# Mutational analysis of a minibinder against a DinB family protein

The target was a DinB family protein from Bacillaceae.

Target sequence: MNKIELIIMNSNEVRRRSLNLWSSIPSEVLFHRVDSSSMTILEQVRHVLEAEYLYLEILKTRKSLPYSDDEPNPFNTRDFTTIQDEVDFAKPYRKNFLDFIMGLNEEDLENIKIDRSDVGYTRNLGDMLMRMAYHEAVHTGQLLRDMRALGLKRPHLWD

Starting 65-residue minibinder: MLDVARSLIDFDVFLYGLPPAPPPDADPDSPEARKRREALAFLARRALRYRRRGERAERRARRRR

Predicted starting complex, target first:
């Protein structure tokens, strides 16, 4: 298994666990906030899915996103309804993200630089790619905590 | 336990980035200071958009009960 295949495998396994978790969340708690400054459970799901769309733009342009509302983000134009609606909407963007990774050579992971010097760092492509599964897993932990705080039975994710 | 508000800020910084804070004695009108204020204003608008849509959806869910 080469490094590109390993990154894809890790992404797929993290998403499989996210989907198992998300499917277990009762519809009655989708709009729950831990406090007034918190995202709801459903907002967190969108946030995880939107991150792949936004991050892909960073990787393709090799620089930070602009701080601009000039071009609409397709994730920002929709009302919230259900987790399944969020997952379905995100499918083409997830495909684009995985297709980008599948098109890489292993040397690209070290040789391509993503210039985030405007926000204090520059990293190679491989470093940036490993962060996406990590980001999603952090949200899995937050959602498991939210479910515990609500007294909900949590699925067994660790197979 | 992670503060969810703090986690939202951290993850929006993960995606969009936030320019480093200027030194305490830096010119408040420097390009660096202005860029950081622009970033913070954008992140605040983005968080507010998420919240407004979430609150609308919550109100709709309550009315169906």
């Amino acid at each position: 298994m080469n490094k590109i295949e390993l990154i894809i495998m890790n992404s797929n396994e993290v998403r499989r666990r996210s989907l198992n978790l998300w499917s277990s969340i009762p519809s009655e708690v989708l709009f729950h906030r831990v406090d007034s400054s918190s995202m709801t459970i459903l907002e967190q799901v969108r946030h995880v899915l939107e991150a792949e769309y936004l991050y892909l733009e960073i990787l393709k342009t090799r620089k930070s996103l602009p701080y601009s509302d000039d071009e609409p983000n397709p994730f920002n134009t929709r009302d919230f309804t259900t987790i399944q609606d969020e997952v379905d909407f995100a499918k083409p963007y997830r495909k684009n993200f995985l297709d980008f990774i599948m098109g890489l050579n292993e040397e690209d992971l070290e040789n391509i630089k993503i210039d985030r010097s405007d926000v204090g760092y520059t990293r190679n492509l491989g470093d940036m790619l490993m962060r996406m599964a990590y980001h999603e897993a952090v949200h899995t932990g937050q959602l498991l905590r939210d479910m515990r705080a609500l007294g909900l039975k949590r699925p067994h994710l660790w197979d | 336990m992670l503060d969810v508000a703090r986690s939202l800020i951290d993850f929006d910084v993960f995606l969009y980035g936030l320019p480093p804070a200027p030194p305490p004695d830096a010119d408040p009108d420097s390009p660096e200071a202005r860029k950081r204020r622009e970033a913070l204003a954008f992140l605040a608008r983005r968080a507010l958009r998420y919240r407004r849509r979430g609150e609308r959806a919550e109100r709709r869910a309550r009315r169906r009960r």

All structures and binding effects described here came from computation, not experiment.

## 1. F11M and E38R

In the starting binder, Phe11 (helix 1) grazed target His47, and Glu38 (helix 2) grazed target Tyr67. Mutating both left predicted binding about the same, so the starting design remained the current lead. Met11 lay against target Met39, while Arg38 found no lasting partner. The flexible methionine apparently offered little beyond what the ring had provided.

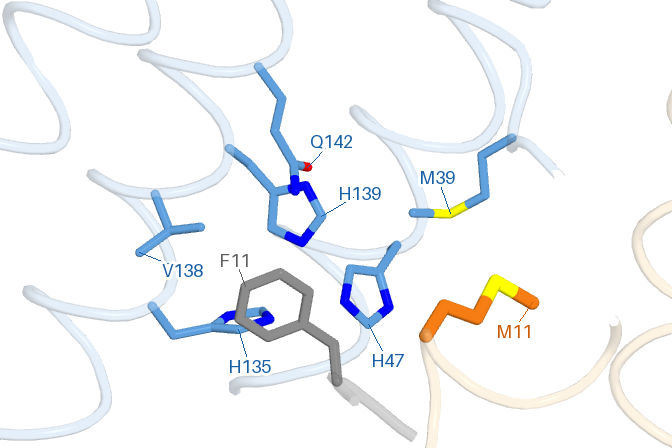
F11M near target Met39, His47 and His139, with the old side chain gray, the new one orange and target residues blue. These views use one predicted model apiece and draw its polar contacts as dashes; the text counts only contacts that most of the models share.

## 2. L18W and A39L

This variant enlarged binder Leu18, a loop residue in marginal contact with target Tyr67 and Val119, and Ala39, which rested on that tyrosine from helix 2. It was a far poorer predicted binder and was dropped. Trp18 only brushed target Val119. Leu39 still met target Tyr67, but the backbone hydrogen bonds from binder Tyr16 and Gly17 to that residue disappeared. Extra bulk at either position may have shifted the loop.

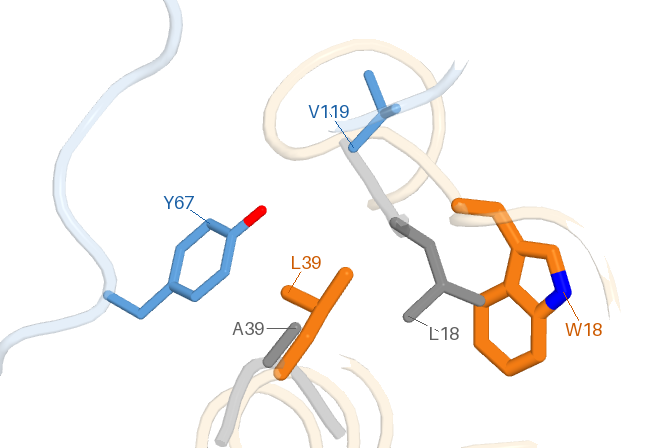
A39L and L18W with target Tyr67 and Val119.

## 3. V4D and R53A

Val4, in the binder's N-terminal loop, had no stable contact. Arg53 in helix 2 formed a salt bridge with target Asp79, bonded to the Asn76 backbone and lay along Thr77, Arg78 and Phe80. The modelled interaction was essentially unchanged, and neither mutation was kept. Ala53 retained only target Phe80, whereas Asp4 gained a hydrogen bond to target Ser36. The effects may have cancelled, or the arginine may have mattered less than its contacts suggested.

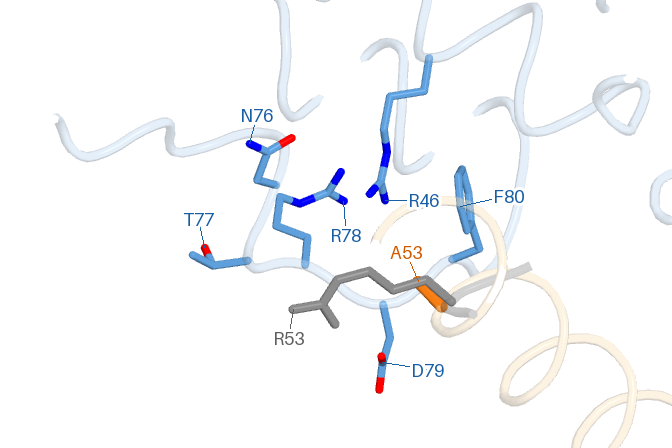
R53A with target Arg46 and the segment from Asn76 to Phe80.

## 4. L15M and F42V

Binder Leu15 (helix 1) sat against target His47 and Ala51, with a backbone hydrogen bond to Arg116. Binder Phe42 (helix 2) covered target Tyr67, Ser68 and Asp69. Replacing them caused a large predicted loss, and the current lead stood. Met15 kept the backbone bond and now touched target Ala51, Leu54 and Tyr55, while Val42 fell short of target Asp69. Losing the broad aromatic face was a plausible cause, although the methionine could also have contributed.

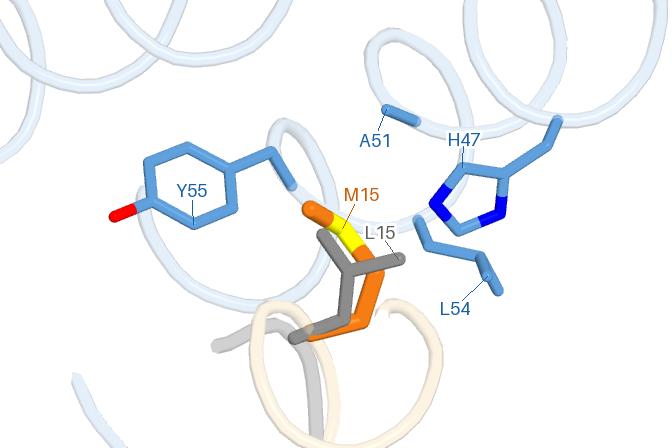
L15M with target His47, Ala51, Leu54 and Tyr55.

## 5. L8M and F11T

Both mutations lay in binder helix 1, where Leu8 lacked a regular partner and Phe11 skimmed target His47. Predicted binding held level, and the variant was set aside. Both new side chains reached target Met39, Thr11 also met target His47, and binder Ser7 engaged target Ser37 and Ser38. These added contacts seemed insufficient to improve the interface.

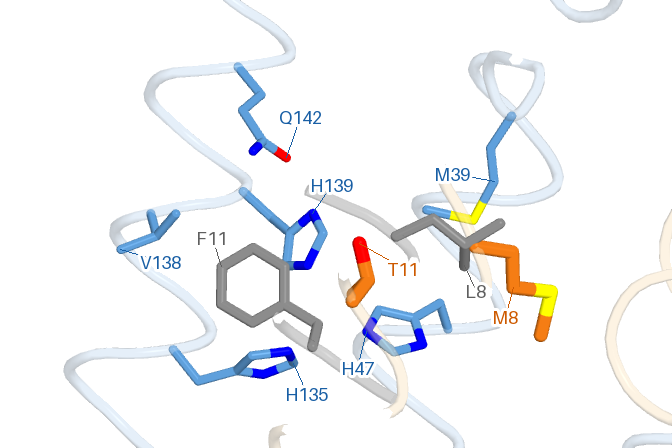
F11T and L8M near target Met39, His47 and His139.

## 6. L8Y and G54Q

The binder's unengaged Leu8 became tyrosine. Gly54 in helix 2, only loosely adjoining target Phe31, Arg33, Glu43 and Phe80, became glutamine. The result was a better predicted binder and became the current lead.

Tyr8 hydrogen-bonded to target Arg33 and Glu43 and leaned on Met39. Gln54 fitted against target Phe31, Thr40 and Glu43, with a hydrogen bond to the threonine. Long side chains with polar tips probably suited this mixed polar and hydrophobic surface, though the variant did not separate their contributions.

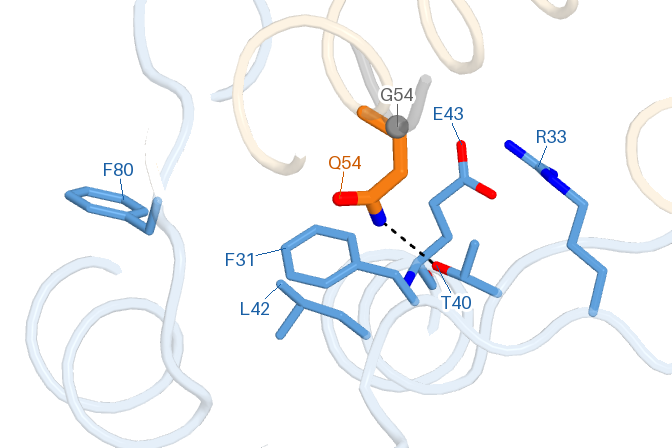
G54Q near target Phe31, Arg33, Thr40 and Glu43.

## 7. F11Y

In the current lead, binder Phe11 contacted target His47, His139 and Gln142. Adding a hydroxyl made no appreciable difference to predicted binding, so phenylalanine stayed. Tyr11 touched target Met39 and both histidines and hydrogen-bonded to target Gln142. That bond may only have repaid the cost of removing water from the hydroxyl.

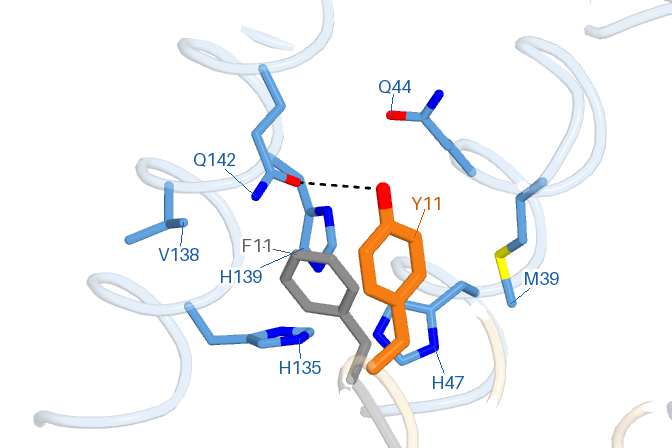
F11Y near target Met39, His47, His139 and Gln142.

## 8. L18I

Binder Leu18, at the fringe of target Tyr67 and Val119, was exchanged for its isomer. The mutation was neutral in the model and was not retained. Ile18 made the same faint contacts, suggesting that the loop tolerated a change in branching at constant size.

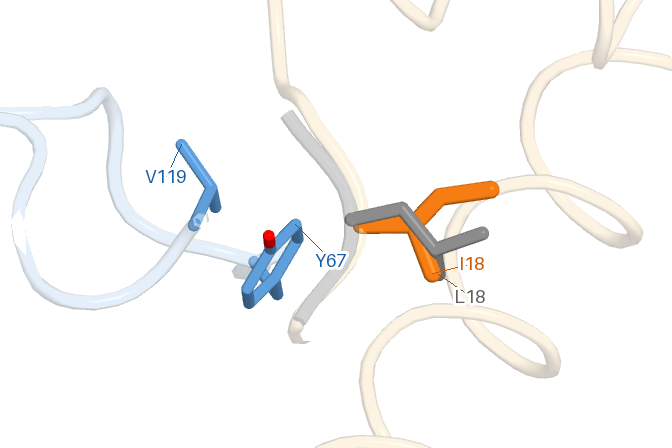
L18I with target Tyr67 and Val119.

## 9. F14W and L18A

Binder Phe14 (helix 1), nestled among target Tyr55, Arg131, Met132 and His135, was enlarged, and the peripheral Leu18 was shortened. The modelled interaction got weaker, and both mutations were discarded. Each new residue kept its predecessor's neighbours, but binder Ser7 lost target Ser37 and Ser38, and binder Phe11 lost target Gln142. The larger ring may have displaced helix 1, although an effect of Ala18 could not be excluded.

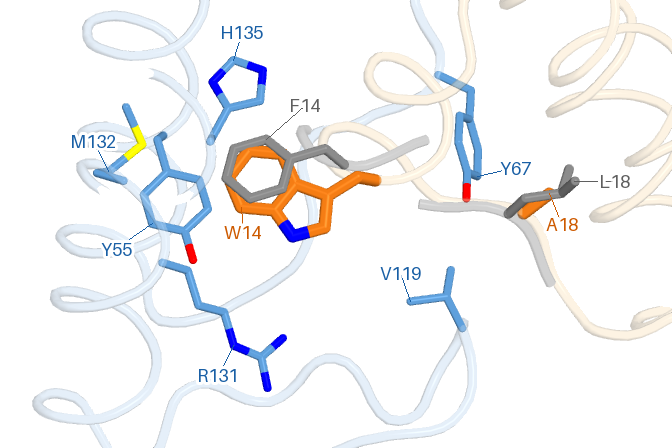
F14W and L18A with target Tyr55, Tyr67, Val119, Arg131, Met132 and His135.

## 10. Y8F and E58Q

This variant removed the hydroxyl of binder Tyr8, a partner of target Arg33 and Glu43. It also neutralized binder Glu58 (helix 2), which lay on target Phe31. There was no clear predicted gain or loss, and the current lead was kept. Phe8 contacted target Met39 and His47 without the hydrogen bonds, and Gln58 stayed on target Phe31. Neither those bonds nor the charge appeared essential.

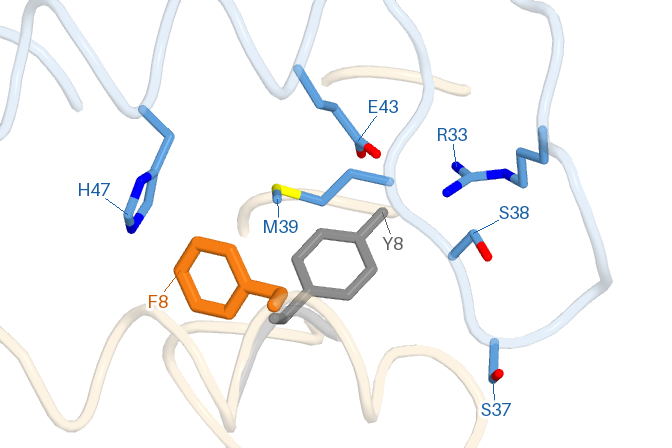
Y8F near target Arg33, Met39, Glu43 and His47.

## 11. R46K and A57Q

In binder helix 2, Arg46 formed a salt bridge with target Glu50, and Ala57 abutted target Phe31. Mutating them gave a poorer predicted binder, which was not pursued. Lys46 held no consistent contact, while Gln57 touched target Phe31 and Asp79. Lysine's shorter reach probably cost the salt bridge, but added bulk at position 57 may have shared in the loss.

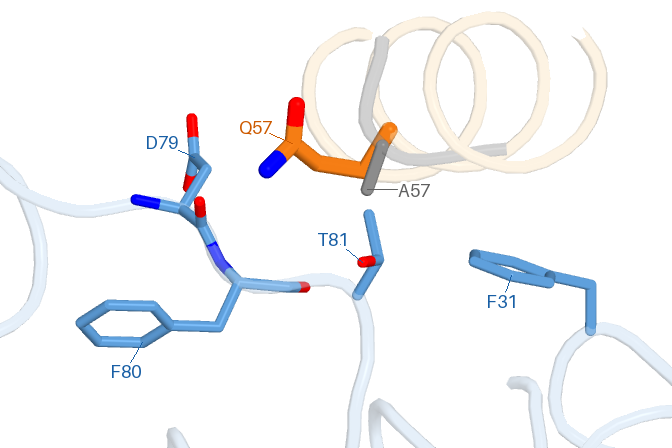
A57Q with target Phe31, Asp79, Phe80 and Thr81.

## 12. P19L

Pro19 in the binder's loop rested on target Val119. Leucine here produced a predicted loss, so proline was retained. Leu19 turned to target Tyr67 and Asp118, and the distant contacts of binder Ser7 with target Ser37 and Ser38 vanished. Proline's rigid backbone may have helped position both the loop and the preceding helix.

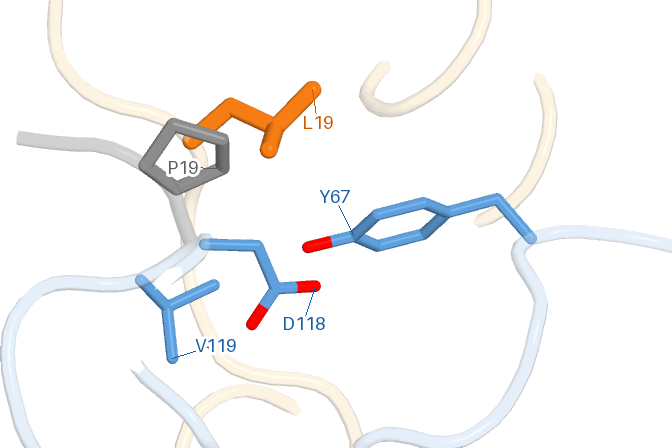
P19L with target Tyr67, Asp118 and Val119.

## 13. A5L and Q54G

Ala5, in the binder's N-terminal loop and scarcely reaching target Ser37, became leucine. Binder Gln54, which engaged target Phe31, Thr40 and Glu43, reverted to glycine. Predicted binding was comparable, and the current lead stayed. Leu5 had no stable partner, and Gly54 lost the hydrogen bond to target Thr40. The glutamine thus seemed dispensable in this Tyr8-containing variant.

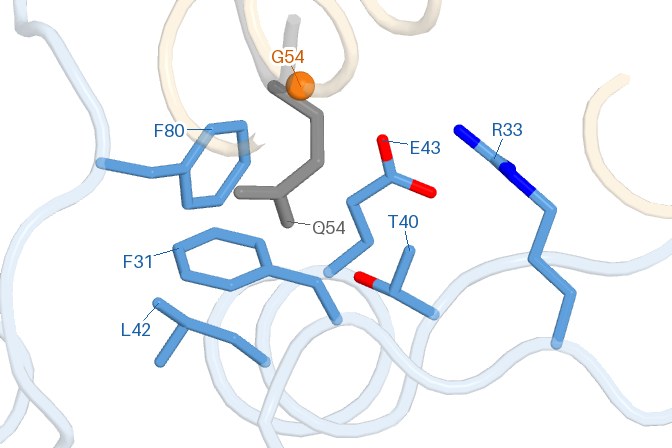
Q54G near target Phe31, Thr40, Glu43 and Phe80.

## 14. Y8L

Binder Tyr8, in contact with target Arg33, Met39 and Glu43, reverted to leucine while Gln54 remained. The modelled interaction stayed about as strong, and the reversion was not adopted. Leu8 merely grazed target Met39. Together with the previous variant, this suggested that either Tyr8 or Gln54 might suffice to secure this region.

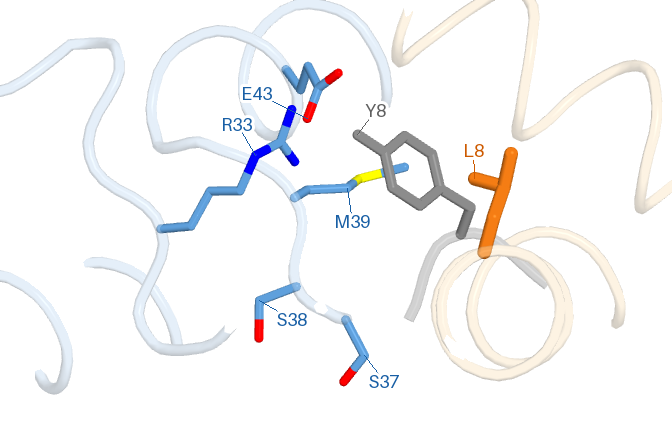
Y8L with target Arg33, Ser37, Ser38, Met39 and Glu43.

## 15. F14Y and A39W

Binder Phe14 gained a hydroxyl amid target Tyr55, Arg131, Met132 and His135, and binder Ala39 became tryptophan beside target Tyr67. A predicted loss followed, and the variant was rejected. Tyr14 kept only target His135. Trp39 spread over target Tyr67, Asp118 and Val119, but binder Tyr16 and Gly17 lost their backbone bonds to that tyrosine. The same bonds broke in variant 2, pointing to crowding at position 39, though the hydroxyl at 14 may also have fitted poorly.

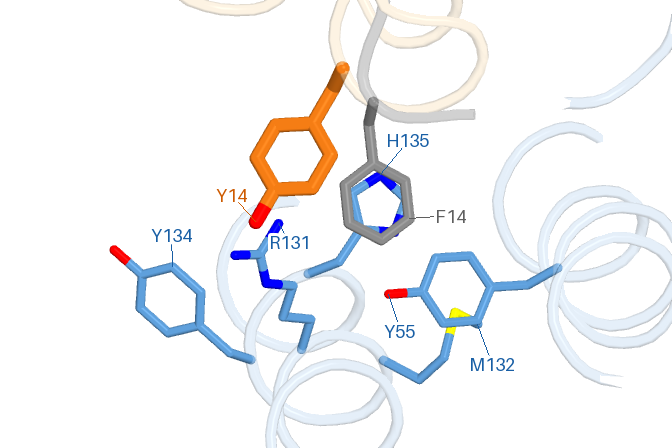
F14Y with target Tyr55, Arg131, Met132, Tyr134 and His135.

## 16. A5V and Y50K

Binder Ala5 lightly touched target Ser37. Binder Tyr50 (helix 2) lay against target Met39, Glu43 and Arg46 and hydrogen-bonded to Glu50 and the His47 backbone. With both replaced, the modelled interaction got stronger, and this variant became the current lead.

Val5 remained marginal, and Lys50 only brushed target Met39 and Glu43, so the contacts did not explain the gain. A positive charge near the target's glutamates, or relief of crowding, may have helped, but neither mutation was tested alone.

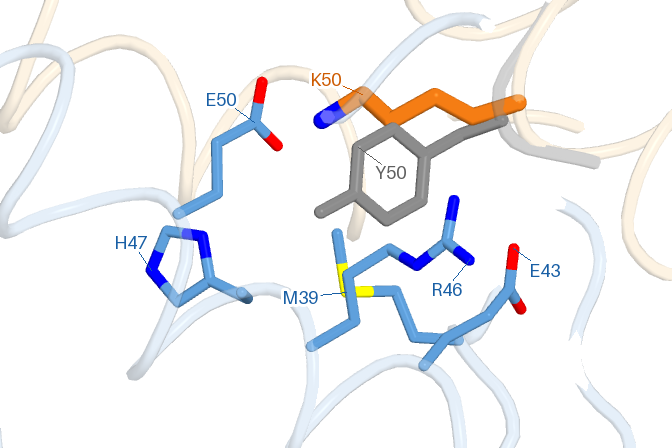
Y50K with target Met39, Glu43, Arg46, His47 and Glu50.

## 17. F11E

Binder Phe11 now contacted target Met39, His47, His139 and Gln142. Substituting glutamate alone gave a predicted gain and was carried forward. Glu11 stayed against target Met39 and formed a hydrogen bond to target His139. A carboxylate probably complemented this histidine-rich site better than an uncharged side chain, consistent with the neutral results of earlier variants carrying methionine, threonine or tyrosine here.

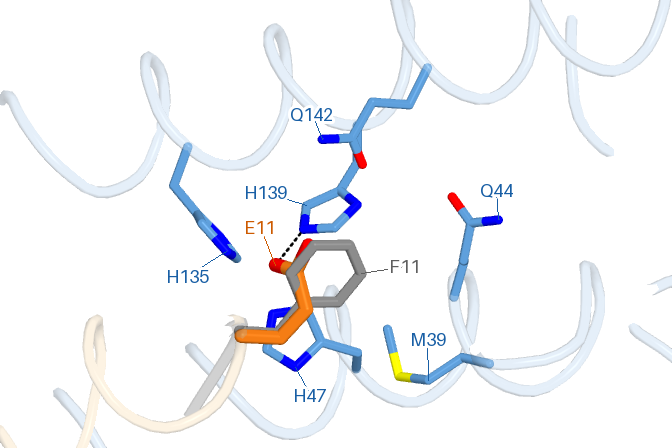
F11E near target Met39, His47, His135, His139 and Gln142.

## 18. R51Y and A61M

In binder helix 2, Arg51 bonded to the backbone of target Ser36 despite lying near the like-charged target Arg33. Binder Ala61 touched target Phe31 and Thr81. The double mutant was a poorer predicted binder and was discarded. Met61 kept the same partners. Tyr51 rested on target Arg33 but lost the backbone bond, and binder Ser7 exchanged its main-chain pairing with target Ser37 for a different hydrogen bond. Arginine's hold on this loop may have outweighed the charge repulsion, although Met61 could also have been responsible.

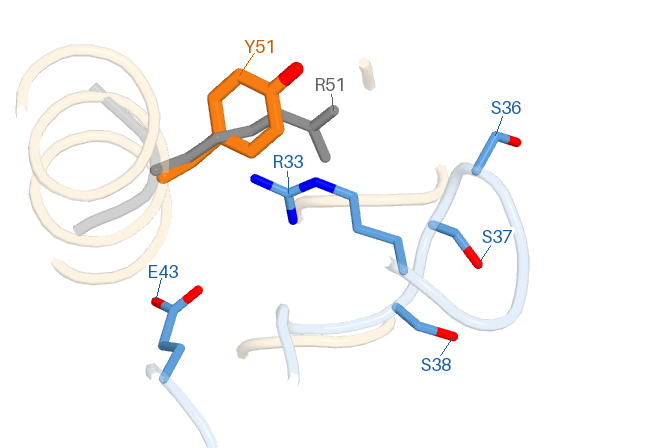
R51Y with target Arg33, Ser36, Ser37, Ser38 and Glu43.

## Final design and target preferences

Variant 17 was the best design. It carried A5V, L8Y, F11E, Y50K and G54Q, had a confidently modelled interface, and was a far better predicted binder than the starting design.

Final sequence: MLDVVRSYIDEDVFLYGLPPAPPPDADPDSPEARKRREALAFLARRALRKRRRQERAERRARRRR

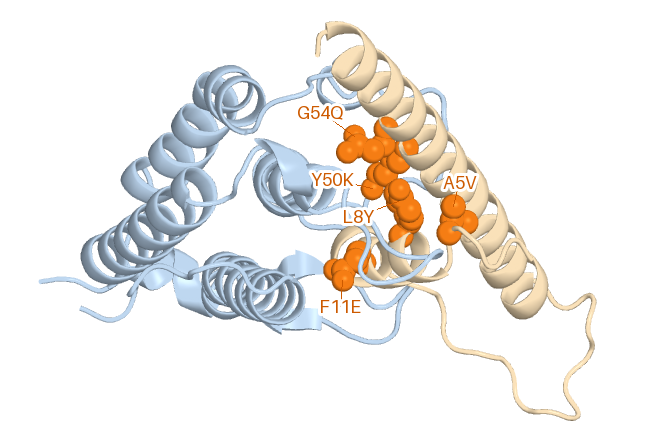
The final complex, with the target pale blue, the binder pale orange and side chains that differ from the start as orange spheres.

The predictions favored preserving the binder's hydrophobic contact surface: Phe14 against target Tyr55, Arg131 and His135, Leu15 against target Ala51, and Tyr16 and Phe42 around target Tyr67. A small Ala39 and a rigid Pro19 appeared to support this arrangement, which included backbone hydrogen bonds from binder residues 15 to 17 to target Arg116 and Tyr67.

Around that surface, the predictions favored polar side chains on the binder. The clearest case was glutamate at position 11, facing target His139. Tyr8 or Gln54 near target Glu43 also appeared useful, as did Lys50 together with Val5. Binder arginines at 45, 46, 49 and 60 paired with target Glu50, Asp69 or Asp79, and binder Arg51 held the target backbone at Ser36.

The predictions disfavored replacing binder Pro19 with leucine. They also went against variants that enlarged binder positions 14, 39, 57 or 61, shrank Phe42, or replaced Arg46 or Arg51, although those warnings all came from paired mutations. Additional contacts alone were an unreliable guide to a predicted gain.